# Reshaping a minibinder for an Mrr-like domain

The target was an Mrr-like N-terminal domain-containing restriction system protein from Pseudomonadota, possibly just one domain of it, and the binder was a 68-residue minibinder.

Target sequence: MSVTRSDLTPWILTALNDLGGEAKIVTIAKHIWDKHENDLRSAGDLFYTWQYDMRWAAMKLRQSGKLAASDDTERGRWAIKK

Starting binder: NPEAEELKEIQEEIKKIMIKLFKINWRVAEINPGGDEELNEIIDDISDILDALLMIQYKIQKRKEALQ

The two are predicted to dock like this:
Amino acid sequence: MSVTRSDLTPWILTALNDLGGEAKIVTIAKHIWDKHENDLRSAGDLFYTWQYDMRWAAMKLRQSGKLAASDDTERGRWAIKK
Amino acid sequence: NPEAEELKEIQEEIKKIMIKLFKINWRVAEINPGGDEELNEIIDDISDILDALLMIQYKIQKRKEALQ
């Protein structure tokens, strides 16, 4: 069925794993777009807001300990917490 | 709660600004397929602005939750 904002969480984690565990945020966004463009184009408002929702999802992943803290990551990057 | 409603509207306006910045940052990335260092710096500077705006959104959200 249609994708929702909650799908961005597993998409971020999959993108990071595909990219070697750490990547520039713009590269992660490009990877998600390249893989999920058709889903996003069919997702209503999420088509316009998905990068906003992606950053919220990443913040929550950091808060839950699944992504490395911002202090442990270079600017403009996200990383899986080891 | 009137404060919570005003905070919600402020969040929506900040979200609109962030959406425009995502579009700008995507456009800079589109002209930088070779990874030029000056363009990378611009991308990172816009990303830092987006991080700061998201922190503002988070602070507003926490205040709204405390008003409930």

The target site was mostly helical. It combined aromatic residues (W33, W50, Y52 and W56) with positively charged ones (K30, R55, K24 on a strand and R75 in a loop). The binder's first helix presented K15, M18, F22 and W26, while its second ran from an acidic cluster beside target R75 to L54, Q57 and Y58 beside target W56.

None of these binders was made or tested; all structures and outcomes were computed. Each trial started from the best design so far, the incumbent.

## Trial 1: K15E/F22N

When K15E/F22N was applied, predicted binding weakened sharply. On the first helix, E15 kept lysine's contact with target Y52 but lost T49. Binder N22 gave up phenylalanine's packing against Y52 and R55 and hydrogen-bonded to R55 instead. Neither mutation could be blamed alone, and the starting design stayed.

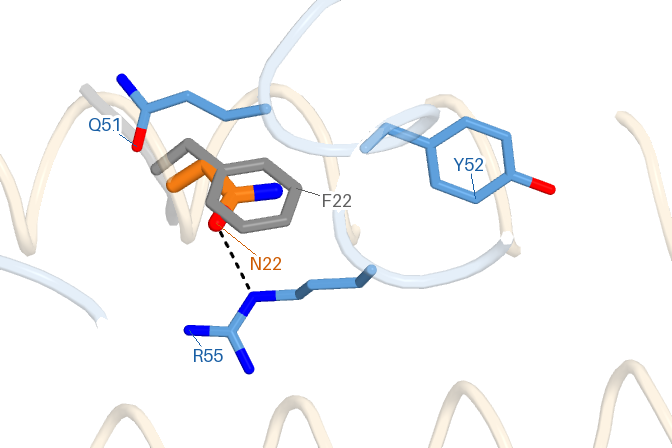
F22N beside target Q51, Y52 and R55, with the old side chain gray, the new one orange and target residues blue. In every panel, a dashed line is a polar contact in that particular model; the text counts only contacts that most of the models share.

## Trial 2: F22W/Y58V

If F22W/Y58V were made, the prediction went, binding would be compromised. The larger ring at binder position 22 lay against target A29 and Q51, leaving Y52 and R55, and binder W26 lost touch with target W50 and Q51. Binder V58 retained tyrosine's partners, W56 and M59. The new tryptophan may have disturbed its neighbour, though this trial could not isolate that. Both mutations were dropped.

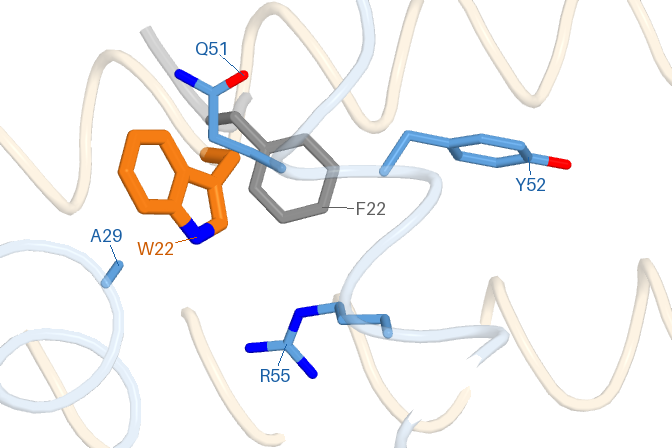
F22W with target A29, Q51, Y52 and R55.

## Trial 3: F22D

Introducing F22D was predicted to raise binding. Phenylalanine had rested against target Q51, Y52 and R55; aspartate kept Q51 and formed a salt bridge with R55. Binder I19 and A29 picked up target T49 and V26 respectively, while binder I43 left V26 and S47 lost its hydrogen bond to R55. A small polar group apparently suited this spot beside a glutamine and an arginine. This design became the incumbent.

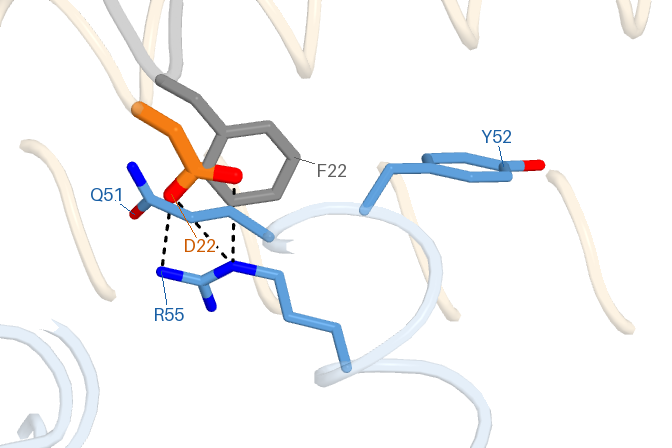
F22D with target Q51, Y52 and R55.

## Trial 4: K15L

Here K15L lowered modelled binding and was not kept. Leucine still met target Y52 but not T49, and binder Q57 lost its hold on target Y52 and W56. Lysine's long, flexible chain may have spanned a surface that branched leucine could not.

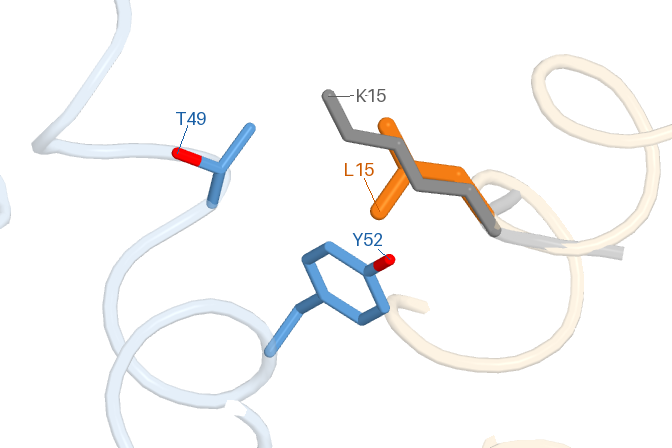
K15L with target T49 and Y52.

## Trial 5: Y58N

With Y58N, the binder was expected to grip the target about the same. Late in the second helix, asparagine touched target W56 and M59 just as tyrosine had, suggesting that the ring was dispensable. The incumbent kept Y58.

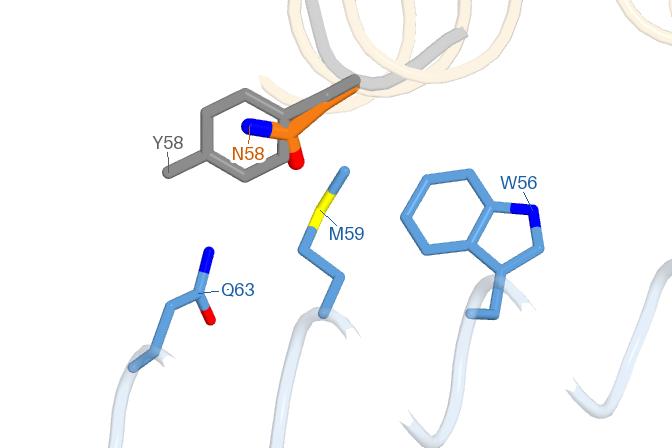
Y58N with target W56, M59 and Q63.

## Trial 6: D22Y

When D22Y was applied, computed binding fell steeply. Tyrosine lay against target Q51, Y52 and R55 and hydrogen-bonded to both R55 and the Q51 backbone, but the salt bridge was gone. The added contacts seemingly could not make up for putting a bulky, neutral ring here. D22 stayed.

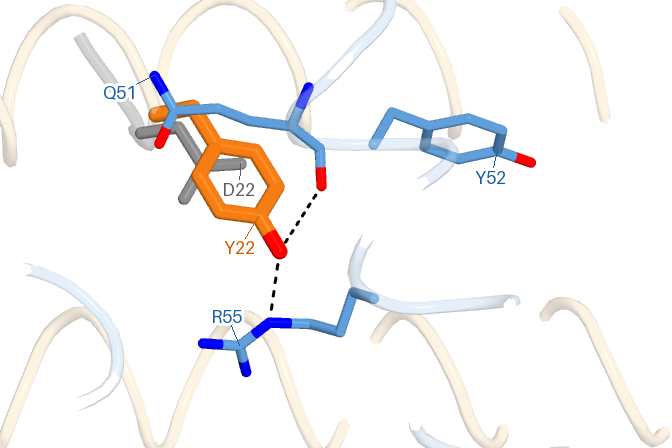
D22Y with target Q51, Y52 and R55.

## Trial 7: M18L

Had M18L been made, binding would probably have suffered, according to the prediction. Both side chains leaned on target Y52 from the first helix, so the contacts did not explain the loss. Unbranched methionine may simply have fitted the ring better, and it was retained.

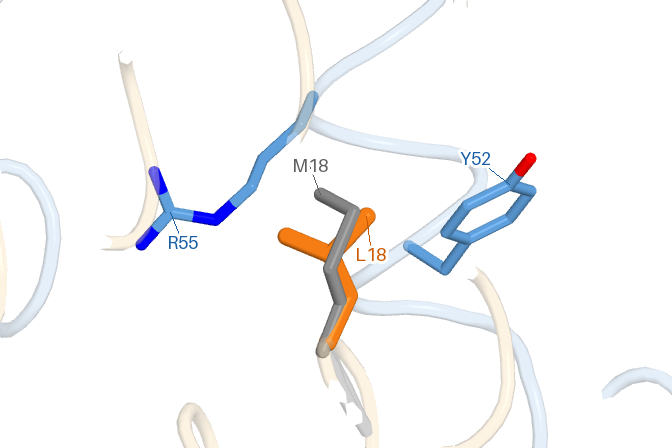
M18L with target Y52 and R55.

## Trial 8: I19W/Q57Y

Introducing I19W/Q57Y was predicted to lower binding greatly. Binder W19 added target Y52 to isoleucine's contact with T49. Binder Y57 lost glutamine's hydrogen bond to Y52 and sat against W56 and M59.

The whole binder shifted, with its K15 moving from target T49 and Y52 to W56, and its D22 leaving Q51 for Y52. Two enlarged side chains may have been more than the original arrangement could hold. The pair was discarded.

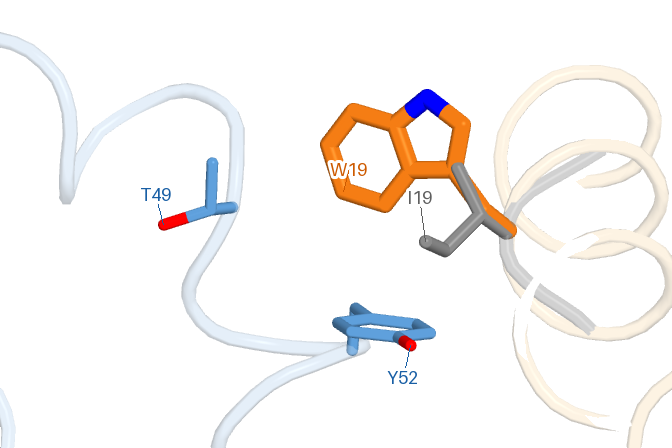
I19W with target T49 and Y52, the old binder laid onto the new pose.

## Trial 9: K15V/D45E

Here K15V/D45E lowered expected binding, leaving the incumbent in place. Like the earlier replacements for binder K15, valine kept target Y52 and lost T49. On the second helix, E45 only grazed target R75, where aspartate had made a salt bridge, and binder D44 lost its backbone hydrogen bond to R75. Keeping the charge had not kept the geometry, although either mutation could have caused the drop.

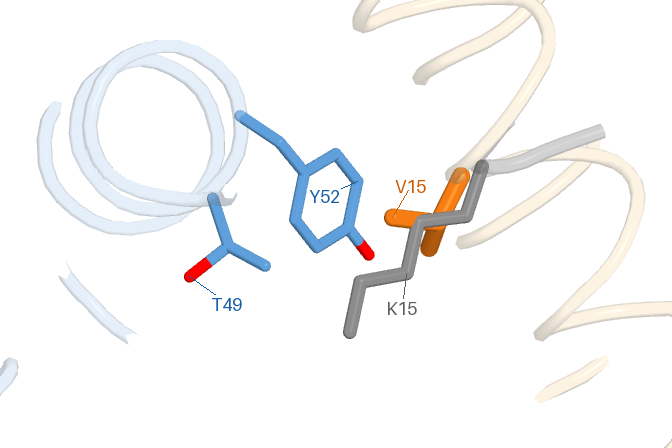
K15V with target T49 and Y52.

## Trial 10: D44Y/Q57L

With D44Y/Q57L, the binder's modelled grip was far worse. Y44 preserved the packing and backbone hydrogen bond with target R75 but forfeited aspartate's salt bridges to K24 and R75. Binder L57 touched target Y52 and W56 without glutamine's hydrogen bond to Y52. Both mutations removed polar interactions, a plausible cause of the loss, and neither was kept.

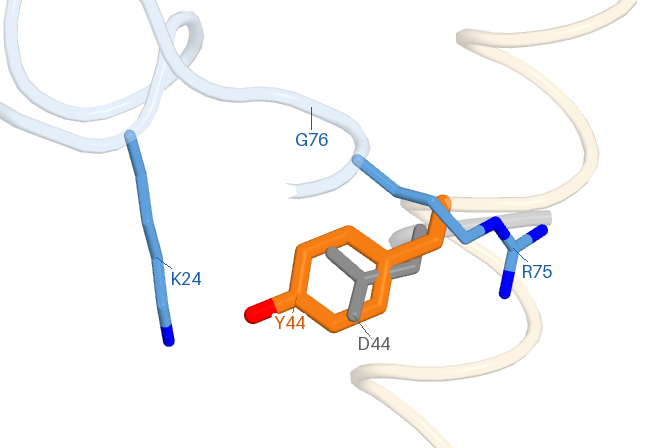
D44Y with target K24, R75 and G76.

## Trial 11: E13I/S47D

When E13I/S47D was applied, predicted binding strengthened. Binder S47 had only brushed target G76; aspartate settled against it and formed a salt bridge with R55, while binder D51 lost its own bridge to that arginine. Position 13, on the first helix, had no lasting target contact before or after. The contacts thus pointed to S47D, but an indirect contribution from E13I remained possible. Both joined F22D in the new incumbent.

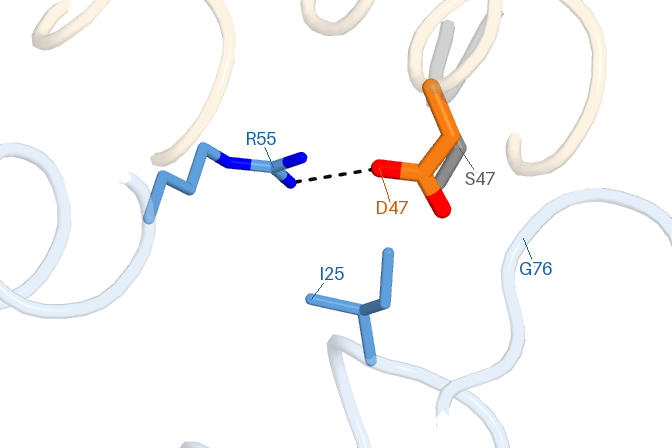
S47D with target I25, R55 and G76.

## Trial 12: A29M

If A29M were made in the binder, predicted binding would be essentially untouched. Methionine kept alanine's contact with target V26 and reached K30, and binder N25 and I43 also met V26. However, binder E30 lost its salt bridge to K30. Gains and losses may have cancelled, and alanine stayed.

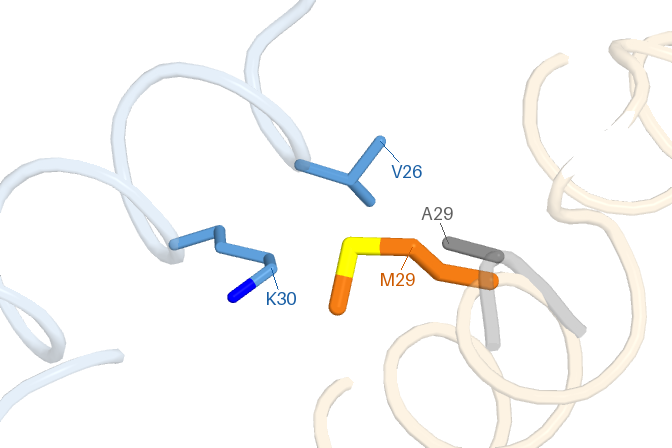
Binder A29M with target V26 and K30.

## Trial 13: D44W/L54D

Introducing D44W/L54D was predicted to lower binding severely, and the binder could no longer be placed reliably. With no new contacts to read, only the old ones offered clues. Tryptophan removed the charge that had paired with target K24 and R75, while aspartate put a charge where leucine had nestled against R55, W56 and M59. Either could have been disruptive, and both were dropped.

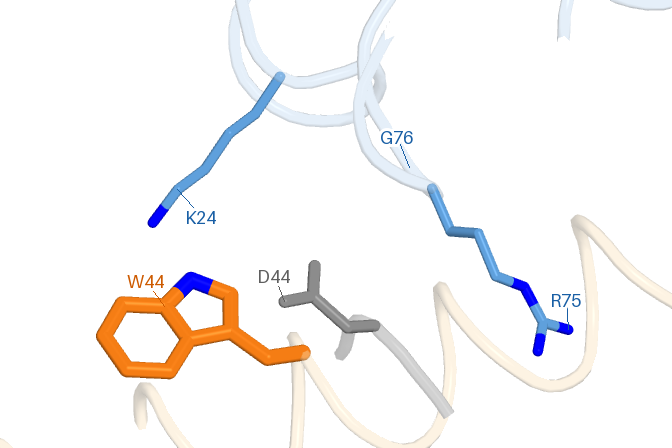
D44W with target K24, R75 and G76.

## Trial 14: D22F/D47S

Here D22F/D47S, which restored two starting residues, lowered computed binding. Their salt bridges to target R55 gave way to packing from F22 and a hydrogen bond from S47. Binder D51 regained its bridge to R55, while D44 lost its bridge to R75. The result supported the two aspartates as a pair, and the incumbent held.

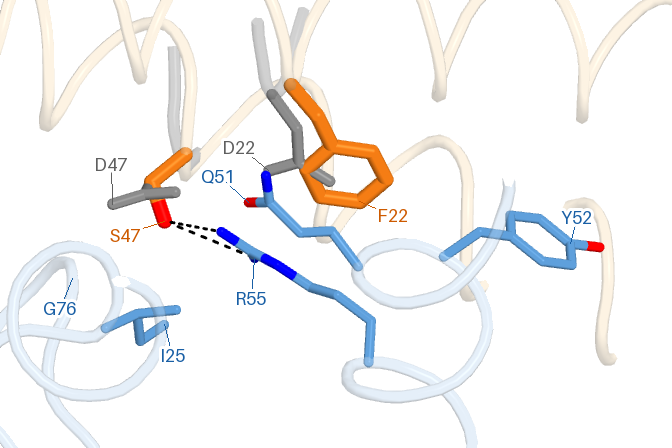
D22F/D47S with target I25, Q51, Y52, R55 and G76.

## Trial 15: D22S

With D22S, the predicted grip was about the same. Serine kept target Q51 but lost the salt bridge to R55, while binder D51 bridged to R55 again and I19 reached target Y52. With binder D47 present, small size and polarity may have mattered more than charge at position 22. The incumbent kept D22.

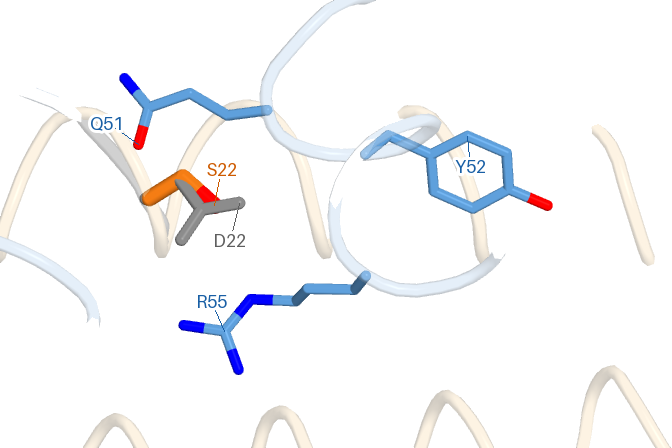
D22S with target Q51, Y52 and R55.

## Trial 16: D44E/L50A

When D44E/L50A was applied, modelled binding held roughly steady. Binder E44 kept the salt bridge to target R75 but lost the backbone hydrogen bond and the bridge to K24. Binder N40 gained a hydrogen bond to K24, perhaps compensating, and A50 still touched target R55 as leucine had. Neither mutation was carried forward.

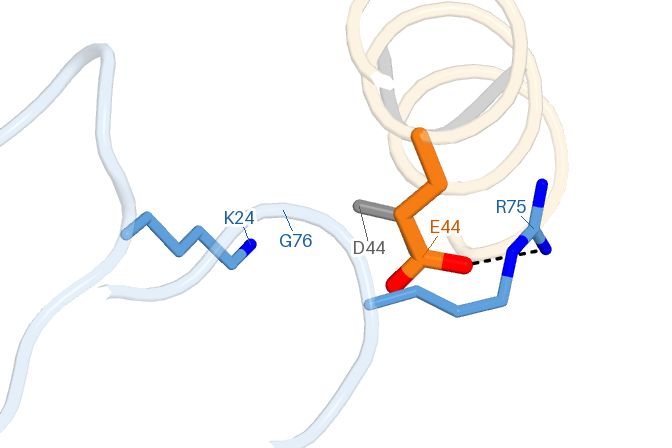
D44E with target K24, R75 and G76.

## The final design and what the target wants

The best design carried E13I/F22D/S47D. It was predicted to bind far better than the start, with a confidently modelled interface.

Final binder: NPEAEELKEIQEIIKKIMIKLDKINWRVAEINPGGDEELNEIIDDIDDILDALLMIQYKIQKRKEALQ

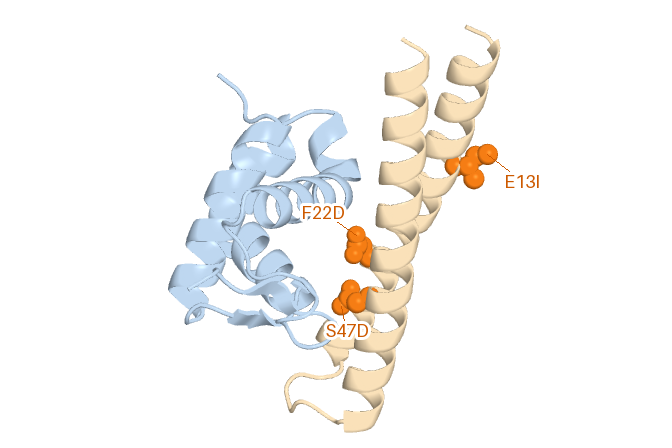
The final complex, with the target pale blue, the binder pale orange and side chains that differ from the start as orange spheres.

The predictions favored acidic side chains facing the target's basic ones: binder D22 and D47 at R55, and E41, D44, D45 and D48 around R75, with D44 also reaching K24. Position 22 did best with aspartate, or with serine once D47 was present.

Along the target's aromatic surface, they favored keeping long, flexible K15 and M18 against Y52. Binder Q57's hydrogen bond and hydrophobic L54 also looked worth preserving, though each was changed only alongside another mutation. Binder W26 sat against target W33 and W50 but was never varied. Positions 29, 50 and 58 tolerated some change.

The predictions argued against aromatic rings at binder position 22 and shorter replacements for K15. Less certainly, since the evidence came from paired mutations, they also disfavored added bulk at 19 and 57, an aromatic at 44 and a charge at 54.